Mutating a nanobody against a C40 family peptidase from Desulfovibrio piger

The nanobody covered a largely nonpolar patch of the C40 family peptidase from Desulfovibrio piger, where a short helix and an isoleucine at the end of the chain lay beside a tryptophan-bearing loop and the strand that followed it. Exposed backbone groups there offered partners for hydrogen bonds. All structures and binding outcomes described here were computed, and none was measured.

Target sequence: MDVRKYLGIPFADHGRSQDGCDCWGLCCLVYRQEWGIALPDMGDSYSDAYARGEVDAAFLTESAAGWCVEVTGQEYKPGDIMIFRRGGMENHAALYLEPGKMLHQLDGTLSCVARYNSPVWRNKLSRVFRHAAKI

Starting nanobody sequence: QVQLVESGGGLVQAGGSLRLSCAASGSISSINVMGWYRQAPGKQRELVAAISDRGNTLYADSVKGRFTISRDNAKNTVYLQMNSLKPGDTAVYYCNLLQLLPSGGYKYWGQGTQVTVSS

The predicted pose of the binder on its target:
Amino acid sequence: MDVRKYLGIPFADHGRSQDGCDCWGLCCLVYRQEWGIALPDMGDSYSDAYARGEVDAAFLTESAAGWCVEVTGQEYKPGDIMIFRRGGMENHAALYLEPGKMLHQLDGTLSCVARYNSPVWRNKLSRVFRHAAKI
Amino acid sequence: QVQLVESGGGLVQAGGSLRLSCAASGSISSINVMGWYRQAPGKQRELVAAISDRGNTLYADSVKGRFTISRDNAKNTVYLQMNSLKPGDTAVYYCNLLQLLPSGGYKYWGQGTQVTVSS
Repeated sequence: MDVRKYLGIPFADHGRSQDGCDCWGLCCLVYRQEWGIALPDMGDSYSDAYARGEVDAAFLTESAAGWCVEVTGQEYKPGDIMIFRRGGMENHAALYLEPGKMLHQLDGTLSCVARYNSPVWRNKLSRVFRHAAKI
Repeated sequence: QVQLVESGGGLVQAGGSLRLSCAASGSISSINVMGWYRQAPGKQRELVAAISDRGNTLYADSVKGRFTISRDNAKNTVYLQMNSLKPGDTAVYYCNLLQLLPSGGYKYWGQGTQVTVSS
């Protein structure tokens, strides 16, 4: 995929478009546009509270567990969904791009490429999932 | 509903081989992943190998080169050929089906089959 299409997207709570995304919304946008895959929308089941870590990991991990194989600690592939734990909660999702790099959307920022193995992130990676349709 | 029936487990000496089979019955979608997980006493269940409806495979690093997963889509049956077995492969092996339906993803588990590798 051409990652440049997904850079610089402004943050928007519940956003799932080029006009704005939250962390899960960016994953949904990429999956829909690149592979024609509809990830669970979560509907109105999460909010700014979720994006800031006020809603527990069960929200992300139960959704992923239903349609993915967990591949944590194995060789990752582009599009694998990386789940990060912050403040004791699995509350951030990103897409694996290539060794060392992920695409993600943080609250109050533009979407960007970051290094999942940097000091900021490497001890926060919790689980990694691969969608059944991409296996 | 989907039922999974495993077979082929047993006791084998280190360096030996076993072949596990798992037949799925019931209503099975065209987009699915079948596979094998294992659980040793006191440990978490871990992925061993998976194979998609399209034939693409995924292996845990600990079994690469020794285990081969395959499937027969006409029979909805998955196989695990386990060669060069080690005592560390001793576990209960569980068959798994993950299928995608318009309503969501669903996982199904077999009852498990014991594999014991003696030194």

Residues are numbered sequentially along each chain, not by an antibody scheme. At the start, the binder's first recognition loop, CDR1, rested Ile31 on target Ala133 and Val33 on target Ala132 and Ile135. In CDR2, Ser52 and Arg54 hydrogen-bonded to the backbone at the target's end, while Asn56 lay against target Ile135. In CDR3, Leu98 and Leu100 covered target Trp67 and Ala132, and Lys107 bonded to the backbone of target Ala65 and Cys68. Each step mutated the best binder so far, called the reference, and was compared with it.

Step 1. With p.Leu98Phe and p.Leu100Phe in CDR3, predicted affinity fell sharply. Both leucines had touched target Trp67 and Ala132, with Leu98 also reaching target Cys68 and Leu100 target Ala133. The variant could not be placed reliably on the target. Phenylalanine preserves nonpolar character, so the added bulk of two rigid rings was a plausible cause, though neither mutation was tested alone.

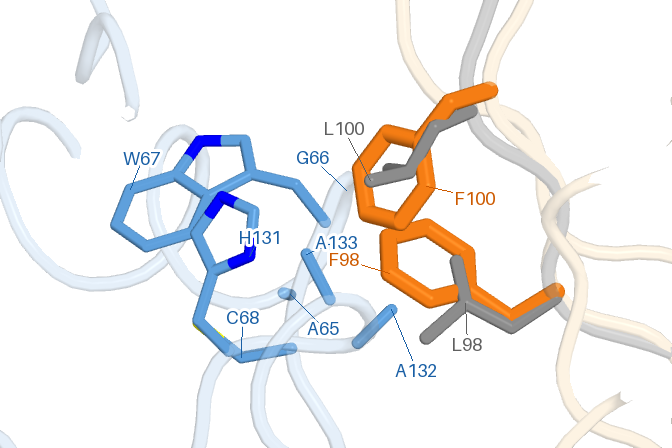
Mutations p.Leu98Phe and p.Leu100Phe laid onto the earlier pose near target Trp67, Cys68 and Ala132, with old side chains gray, new ones orange and target residues blue. Throughout, dashed lines are the polar contacts of just the one model drawn; the text goes by what most predictions agree on, which may be fewer bonds.

Step 2. With p.Leu98Ile and p.Leu100Pro, predicted affinity rose, and the variant became the reference. Ile98 kept target Cys68 and Ala132 but left Trp67, while Pro100 kept target Trp67 and Ala132 and exchanged Ala133 for His131. Binder Gly104 gained a backbone-to-backbone hydrogen bond with target Trp67, and binder Lys107 lost its bond to target Cys68. Both new residues are nonpolar and restrict backbone motion, so together they may have held CDR3 in a shape that suited the patch.

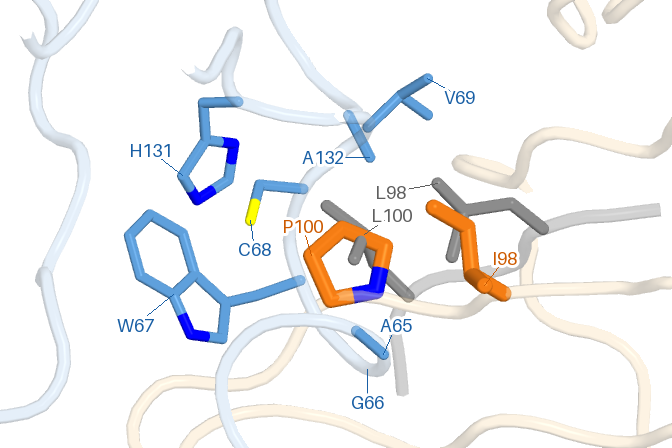
Mutations p.Leu98Ile and p.Leu100Pro beside target Trp67, Cys68, His131 and Ala132.

Step 3. The mutation p.Ile98Glu was computed to be strongly unfavorable. Isoleucine had sat against target Cys68 and Ala132, and with glutamate no dependable binding arrangement emerged. A carboxylate is costly to remove from water, and these nonpolar neighbors probably offered it nothing in return.

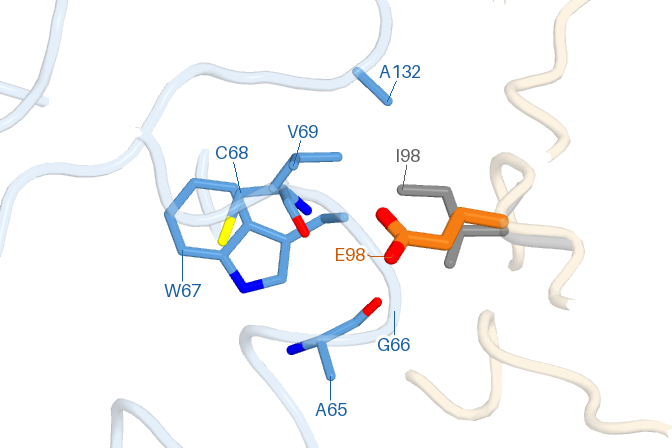
Mutation p.Ile98Glu overlaid on the earlier pose near target Trp67, Cys68 and Ala132.

Step 4. The CDR2 pair p.Arg54Tyr and p.Tyr59Glu came out far behind in the prediction. Arg54 had hydrogen-bonded to the backbone of target Ala133 and Ile135, and Tyr59 had grazed target Gln74. Neither replacement held a steady contact. Binder Ser52 also lost its bond to target Ile135, and binder Ile31 left target Ala133. New bonds from binder Asn56 to target Ile135 and from binder Asp61 to target Gln74 did not compensate. Arginine can donate hydrogen bonds to several carbonyls at once, which tyrosine cannot, and that loss probably contributed.

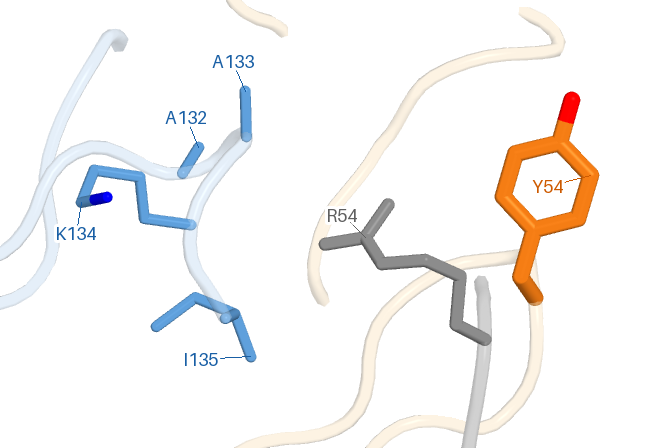
Mutation p.Arg54Tyr beside target Ala132, Ala133, Lys134 and Ile135.

Step 5. Combining p.Ser52Asp in CDR2 with p.Pro100Ala in CDR3 greatly decreased predicted affinity. Ser52 had both touched target Ile135 and bonded to its backbone, while Pro100 had covered target Trp67, His131 and Ala132. The new complex was too uncertain to interpret. Aspartate lacks serine's hydrogen-bond donor and alanine lacks proline's ring, so either change could have mattered.

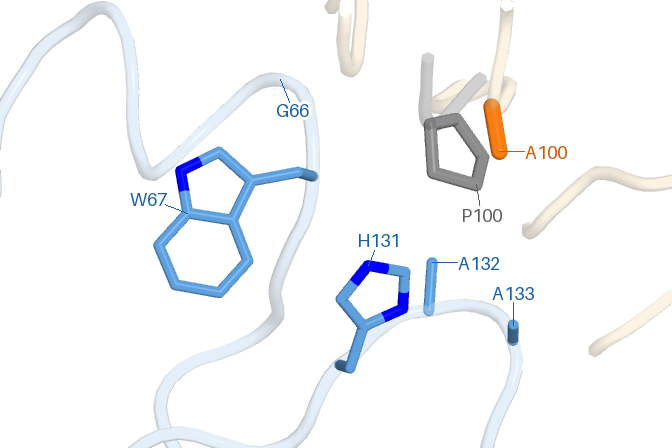
Mutation p.Pro100Ala superimposed on the earlier pose near target Trp67, His131 and Ala132.

Step 6. The CDR3 mutation p.Ser103Gly increased predicted affinity and was carried forward. Serine had made no lasting contact, whereas Gly103 formed a backbone-to-backbone hydrogen bond with target Ala38. Binder Ile98 shifted from target Cys68 and Ala132 to Trp67, which binder Pro100 released. Glycine can adopt backbone angles that are difficult for other residues, and this may have let the loop turn toward its new partner.

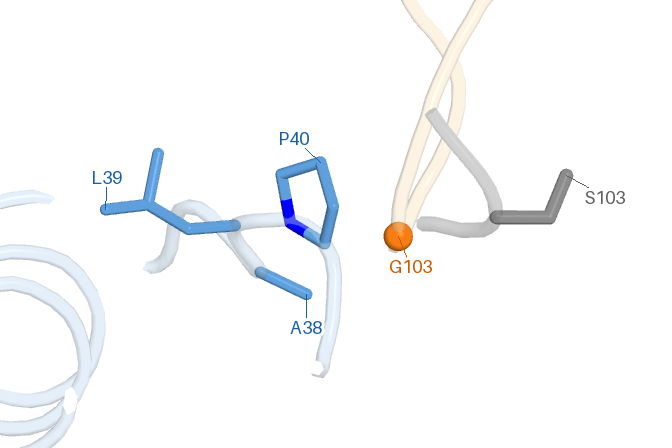
Mutation p.Ser103Gly beside target Ala38, Leu39 and Pro40.

Step 7. After p.Ser52Glu and p.Leu58Ala in CDR2, predicted affinity fell steeply. Both original residues had lain against target Ile135, with Ser52 also bonding to its backbone, and the variant found no convincing placement. A longer, charged side chain at 52 may have fitted poorly, while shortening 58 probably removed nonpolar cover from the target's isoleucine.

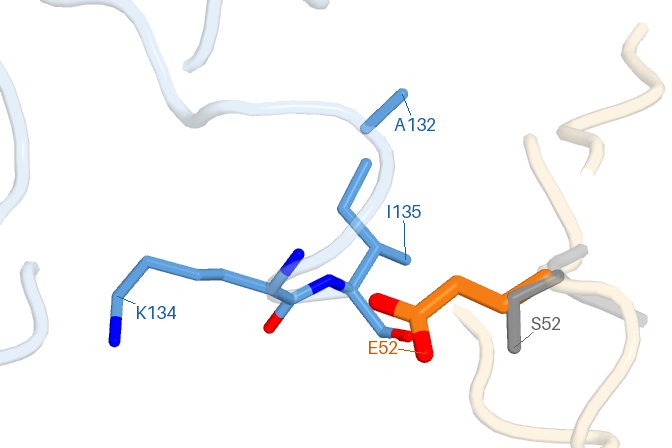
Mutation p.Ser52Glu laid onto the earlier pose near target Ala132, Lys134 and Ile135.

Step 8. The CDR3 pair p.Leu101Tyr and p.Tyr106Asn came out ahead in the prediction, giving a new reference. Before and after, binder position 101 only brushed target Ala38, and position 106 only brushed target Gly66. The changes appeared elsewhere: binder Ile98 returned from target Trp67 to Cys68 and Ala132, and binder Pro100 regained target Trp67. The mutated residues' own contacts did not explain the gain, which may have come indirectly through the loop's shape.

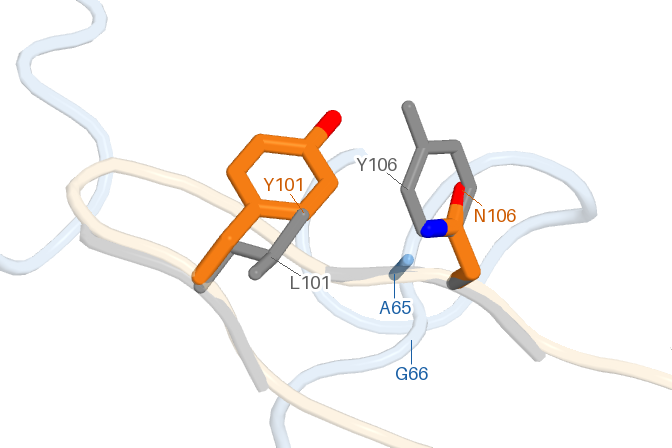
Mutations p.Leu101Tyr and p.Tyr106Asn, with target Ala65 and Gly66.

Step 9. Introducing p.Leu58Thr in CDR2 decreased predicted affinity. Leucine had rested on target Val71 and Ile135, whereas threonine hydrogen-bonded to target Gln74. Binder Leu47 picked up target Val69, and binder Pro100 lost target Trp67. A surface hydrogen bond competes with water, and here it was apparently worth less than the nonpolar packing it replaced.

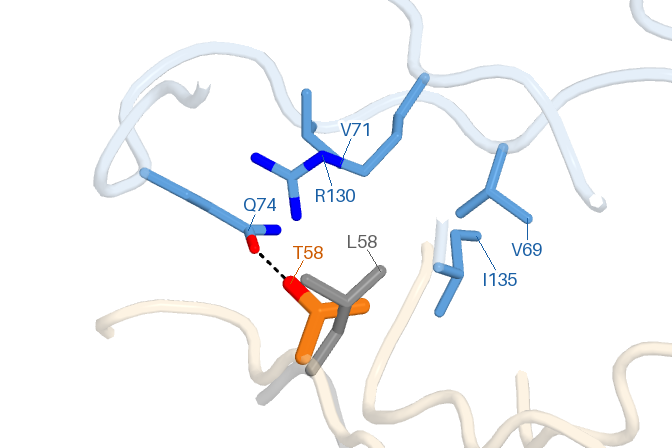
Mutation p.Leu58Thr among target Val69, Val71, Gln74 and Ile135.

Step 10. Together, p.Arg54Glu and p.Pro100Ala were computed to be unfavorable. Arg54 had bonded to the backbone of target Ala132, Ala133 and Ile135, but Glu54 made no stable contact, as expected of a side chain unable to donate to carbonyls. Ala100 only skimmed target His131 and Ala132 and no longer reached Trp67. Binder Asn56 replaced Ser52 in bonding to target Ile135, and binder Leu58 lost its packing. With both loops disturbed, the cost could not be assigned to one mutation.

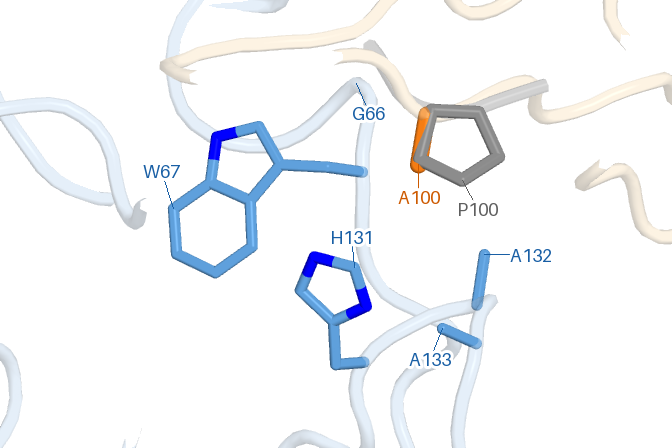
Mutation p.Pro100Ala beside target Trp67, His131 and Ala132.

Step 11. With p.Ser52Asn alone, predicted affinity fell. Asparagine still touched target Ile135 but lacked serine's hydrogen bond to its backbone. Binder Arg54 lost its bond to the same residue, although binder Asn56 gained one. Polarity alone thus seemed insufficient, and the compact reach of serine's hydroxyl probably mattered, consistent with the aspartate and glutamate variants.

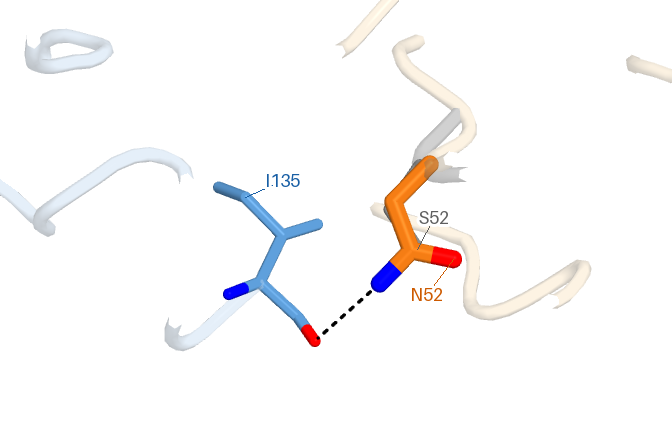
Mutation p.Ser52Asn next to target Ile135.

Step 12. The variant carrying p.Asn56Phe in CDR2 and p.Pro100Gly in CDR3 came out far behind in the prediction. Asn56 had contacted target Ile135, and Pro100 had contacted target Trp67, His131 and Ala132. No trustworthy complex was available for comparison. Glycine would remove both the packing surface and the stiffness of proline, and phenylalanine might have crowded the target's end, but these effects were not separated.

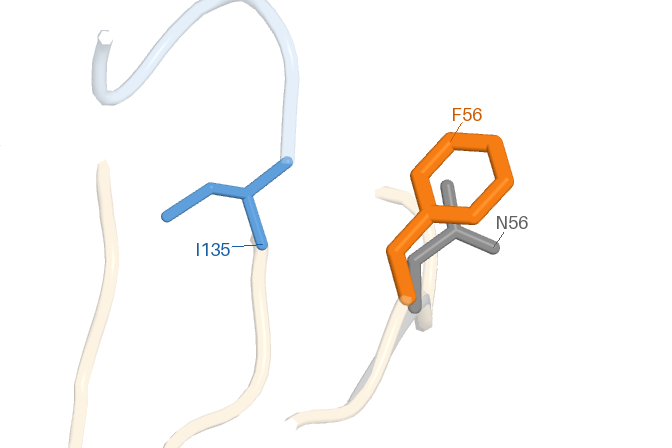
Mutation p.Asn56Phe overlaid on the earlier pose next to target Ile135.

Step 13. The adjacent CDR3 mutations p.Ile98Gln and p.Gln99His brought a large decrease in predicted affinity. Ile98 had nestled against target Gly66, Cys68 and Ala132, while Gln99 had scarcely met Gly66. The variant's position on the target was left uncertain. As with glutamate in step 3, a polar group at 98 probably suited this spot poorly, although the histidine may have shared responsibility.

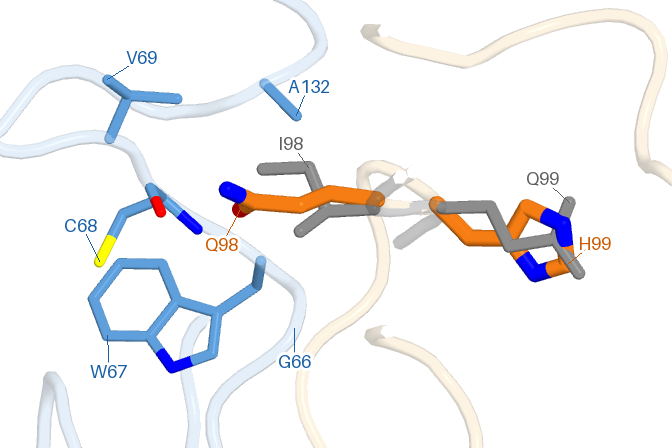
Mutations p.Ile98Gln and p.Gln99His laid onto the earlier pose near target Gly66, Cys68 and Ala132.

Step 14. When p.Gly105Gln was paired with p.Asn106Tyr in CDR3, predicted affinity fell sharply. Gly105 had lightly touched target Gly66 and Trp67, and Asn106 had grazed Gly66. The variant had no well-defined binding mode. Because earlier references had accommodated tyrosine at 106, the loss of glycine was the likelier cause, though this pair could not establish that.

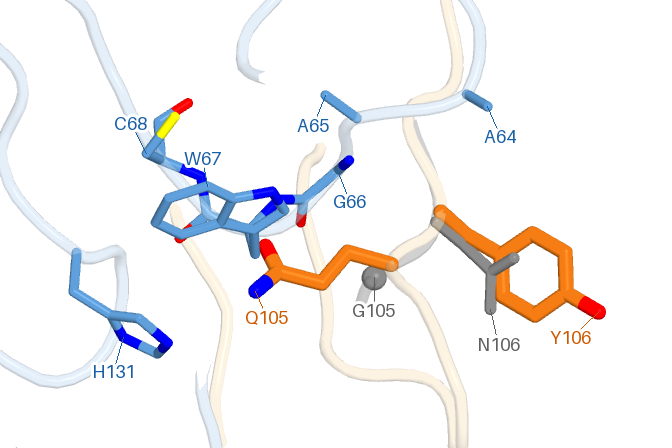
Mutations p.Gly105Gln and p.Asn106Tyr superimposed on the earlier pose near target Ala65, Gly66 and Trp67.

Step 15. On its own, p.Gly105Leu was computed to be highly unfavorable. Glycine had made only glancing contact with target Gly66 and Trp67, yet replacing it was enough to leave the binder without a reliable placement. There may have been no room for a side chain, or the loop may have needed glycine's backbone angles. Sparse contacts had not meant that the position was free to vary.

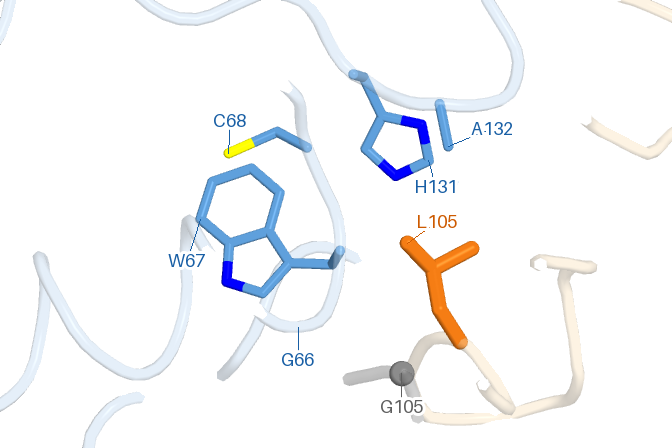
Mutation p.Gly105Leu beside target Gly66, Trp67 and His131.

Step 16. With p.Tyr59Asn in CDR2 and p.Gly105Ala in CDR3, predicted affinity decreased greatly. The backbone of Tyr59 had hydrogen-bonded to target Gln74, and Gly105 had sat at the edge of target Gly66 and Trp67. The new contacts could not be assigned with confidence. The result fitted the idea that even a methyl group at 105 was too much, but an effect from position 59 could not be excluded.

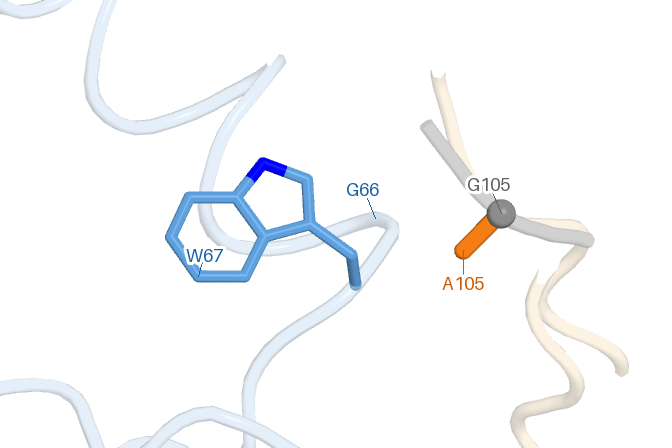
Mutation p.Gly105Ala beside target Gly66 and Trp67.

Step 17. The combination of p.Tyr59Arg in CDR2 and p.Gly104Asp in CDR3 came out far behind in the prediction. Arg59 kept only a faint contact with target Gln74 in place of the backbone hydrogen bond. Asp104 pressed against target Pro40, where glycine had merely brushed target Ala38, Pro40 and Trp67. Binder Gly103 lost its bond to target Ala38, and binder Ile98 traded target Cys68 for Trp67. A side chain at 104 may have distorted the glycine-rich turn, though its effect was not isolated.

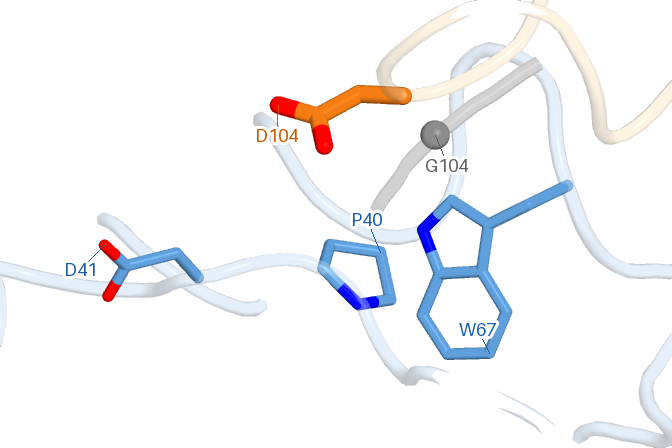
Mutation p.Gly104Asp beside target Pro40, Asp41 and Trp67.

The best design overall was the reference from step 8, which carried p.Leu98Ile, p.Leu100Pro, p.Leu101Tyr, p.Ser103Gly and p.Tyr106Asn, all in CDR3. It came out far ahead of the starting nanobody in the prediction, and its interface was modelled with confidence.

Final nanobody sequence: QVQLVESGGGLVQAGGSLRLSCAASGSISSINVMGWYRQAPGKQRELVAAISDRGNTLYADSVKGRFTISRDNAKNTVYLQMNSLKPGDTAVYYCNLIQPYPGGGNKYWGQGTQVTVSS

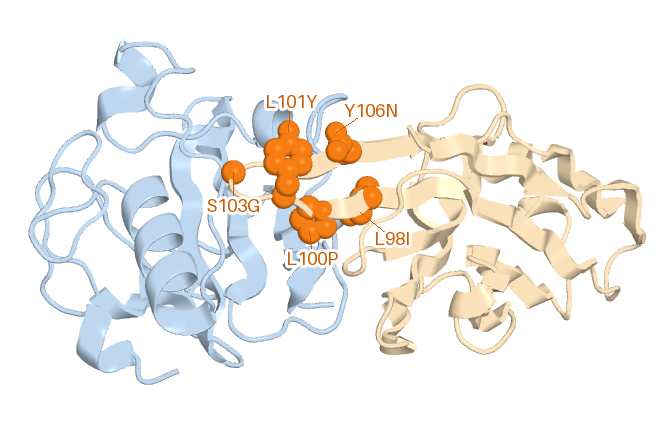
The whole final complex, with the target pale blue, the binder pale orange and the side chains that differ from the start as orange spheres.

Taken together, the predictions favored a binder that enclosed the target's chain end and hydrogen-bonded to its backbone. This meant a small hydroxyl at binder position 52, arginine's multiple donors at 54 and a nonpolar leucine at 58 against target Val71 and Ile135, supported by binder Ile31, Val33 and Asn56. Over target Trp67, Cys68, His131 and Ala132, they favored compact nonpolar residues, with isoleucine at binder position 98 and proline at 100. They also favored glycines at binder positions 103 to 105, where the backbone reached target Ala38, and the flanking Tyr101 and Asn106 as a pair.

The clearest things to avoid, judged by predictions for single mutations, were a negative charge at binder position 98, a bulky side chain at 105, a larger amide at 52 and a short polar residue at 58. Paired mutations also argued, less specifically, against aromatic rings at 98 and 100 and against replacing Arg54, Tyr59, Pro100 or Gly104.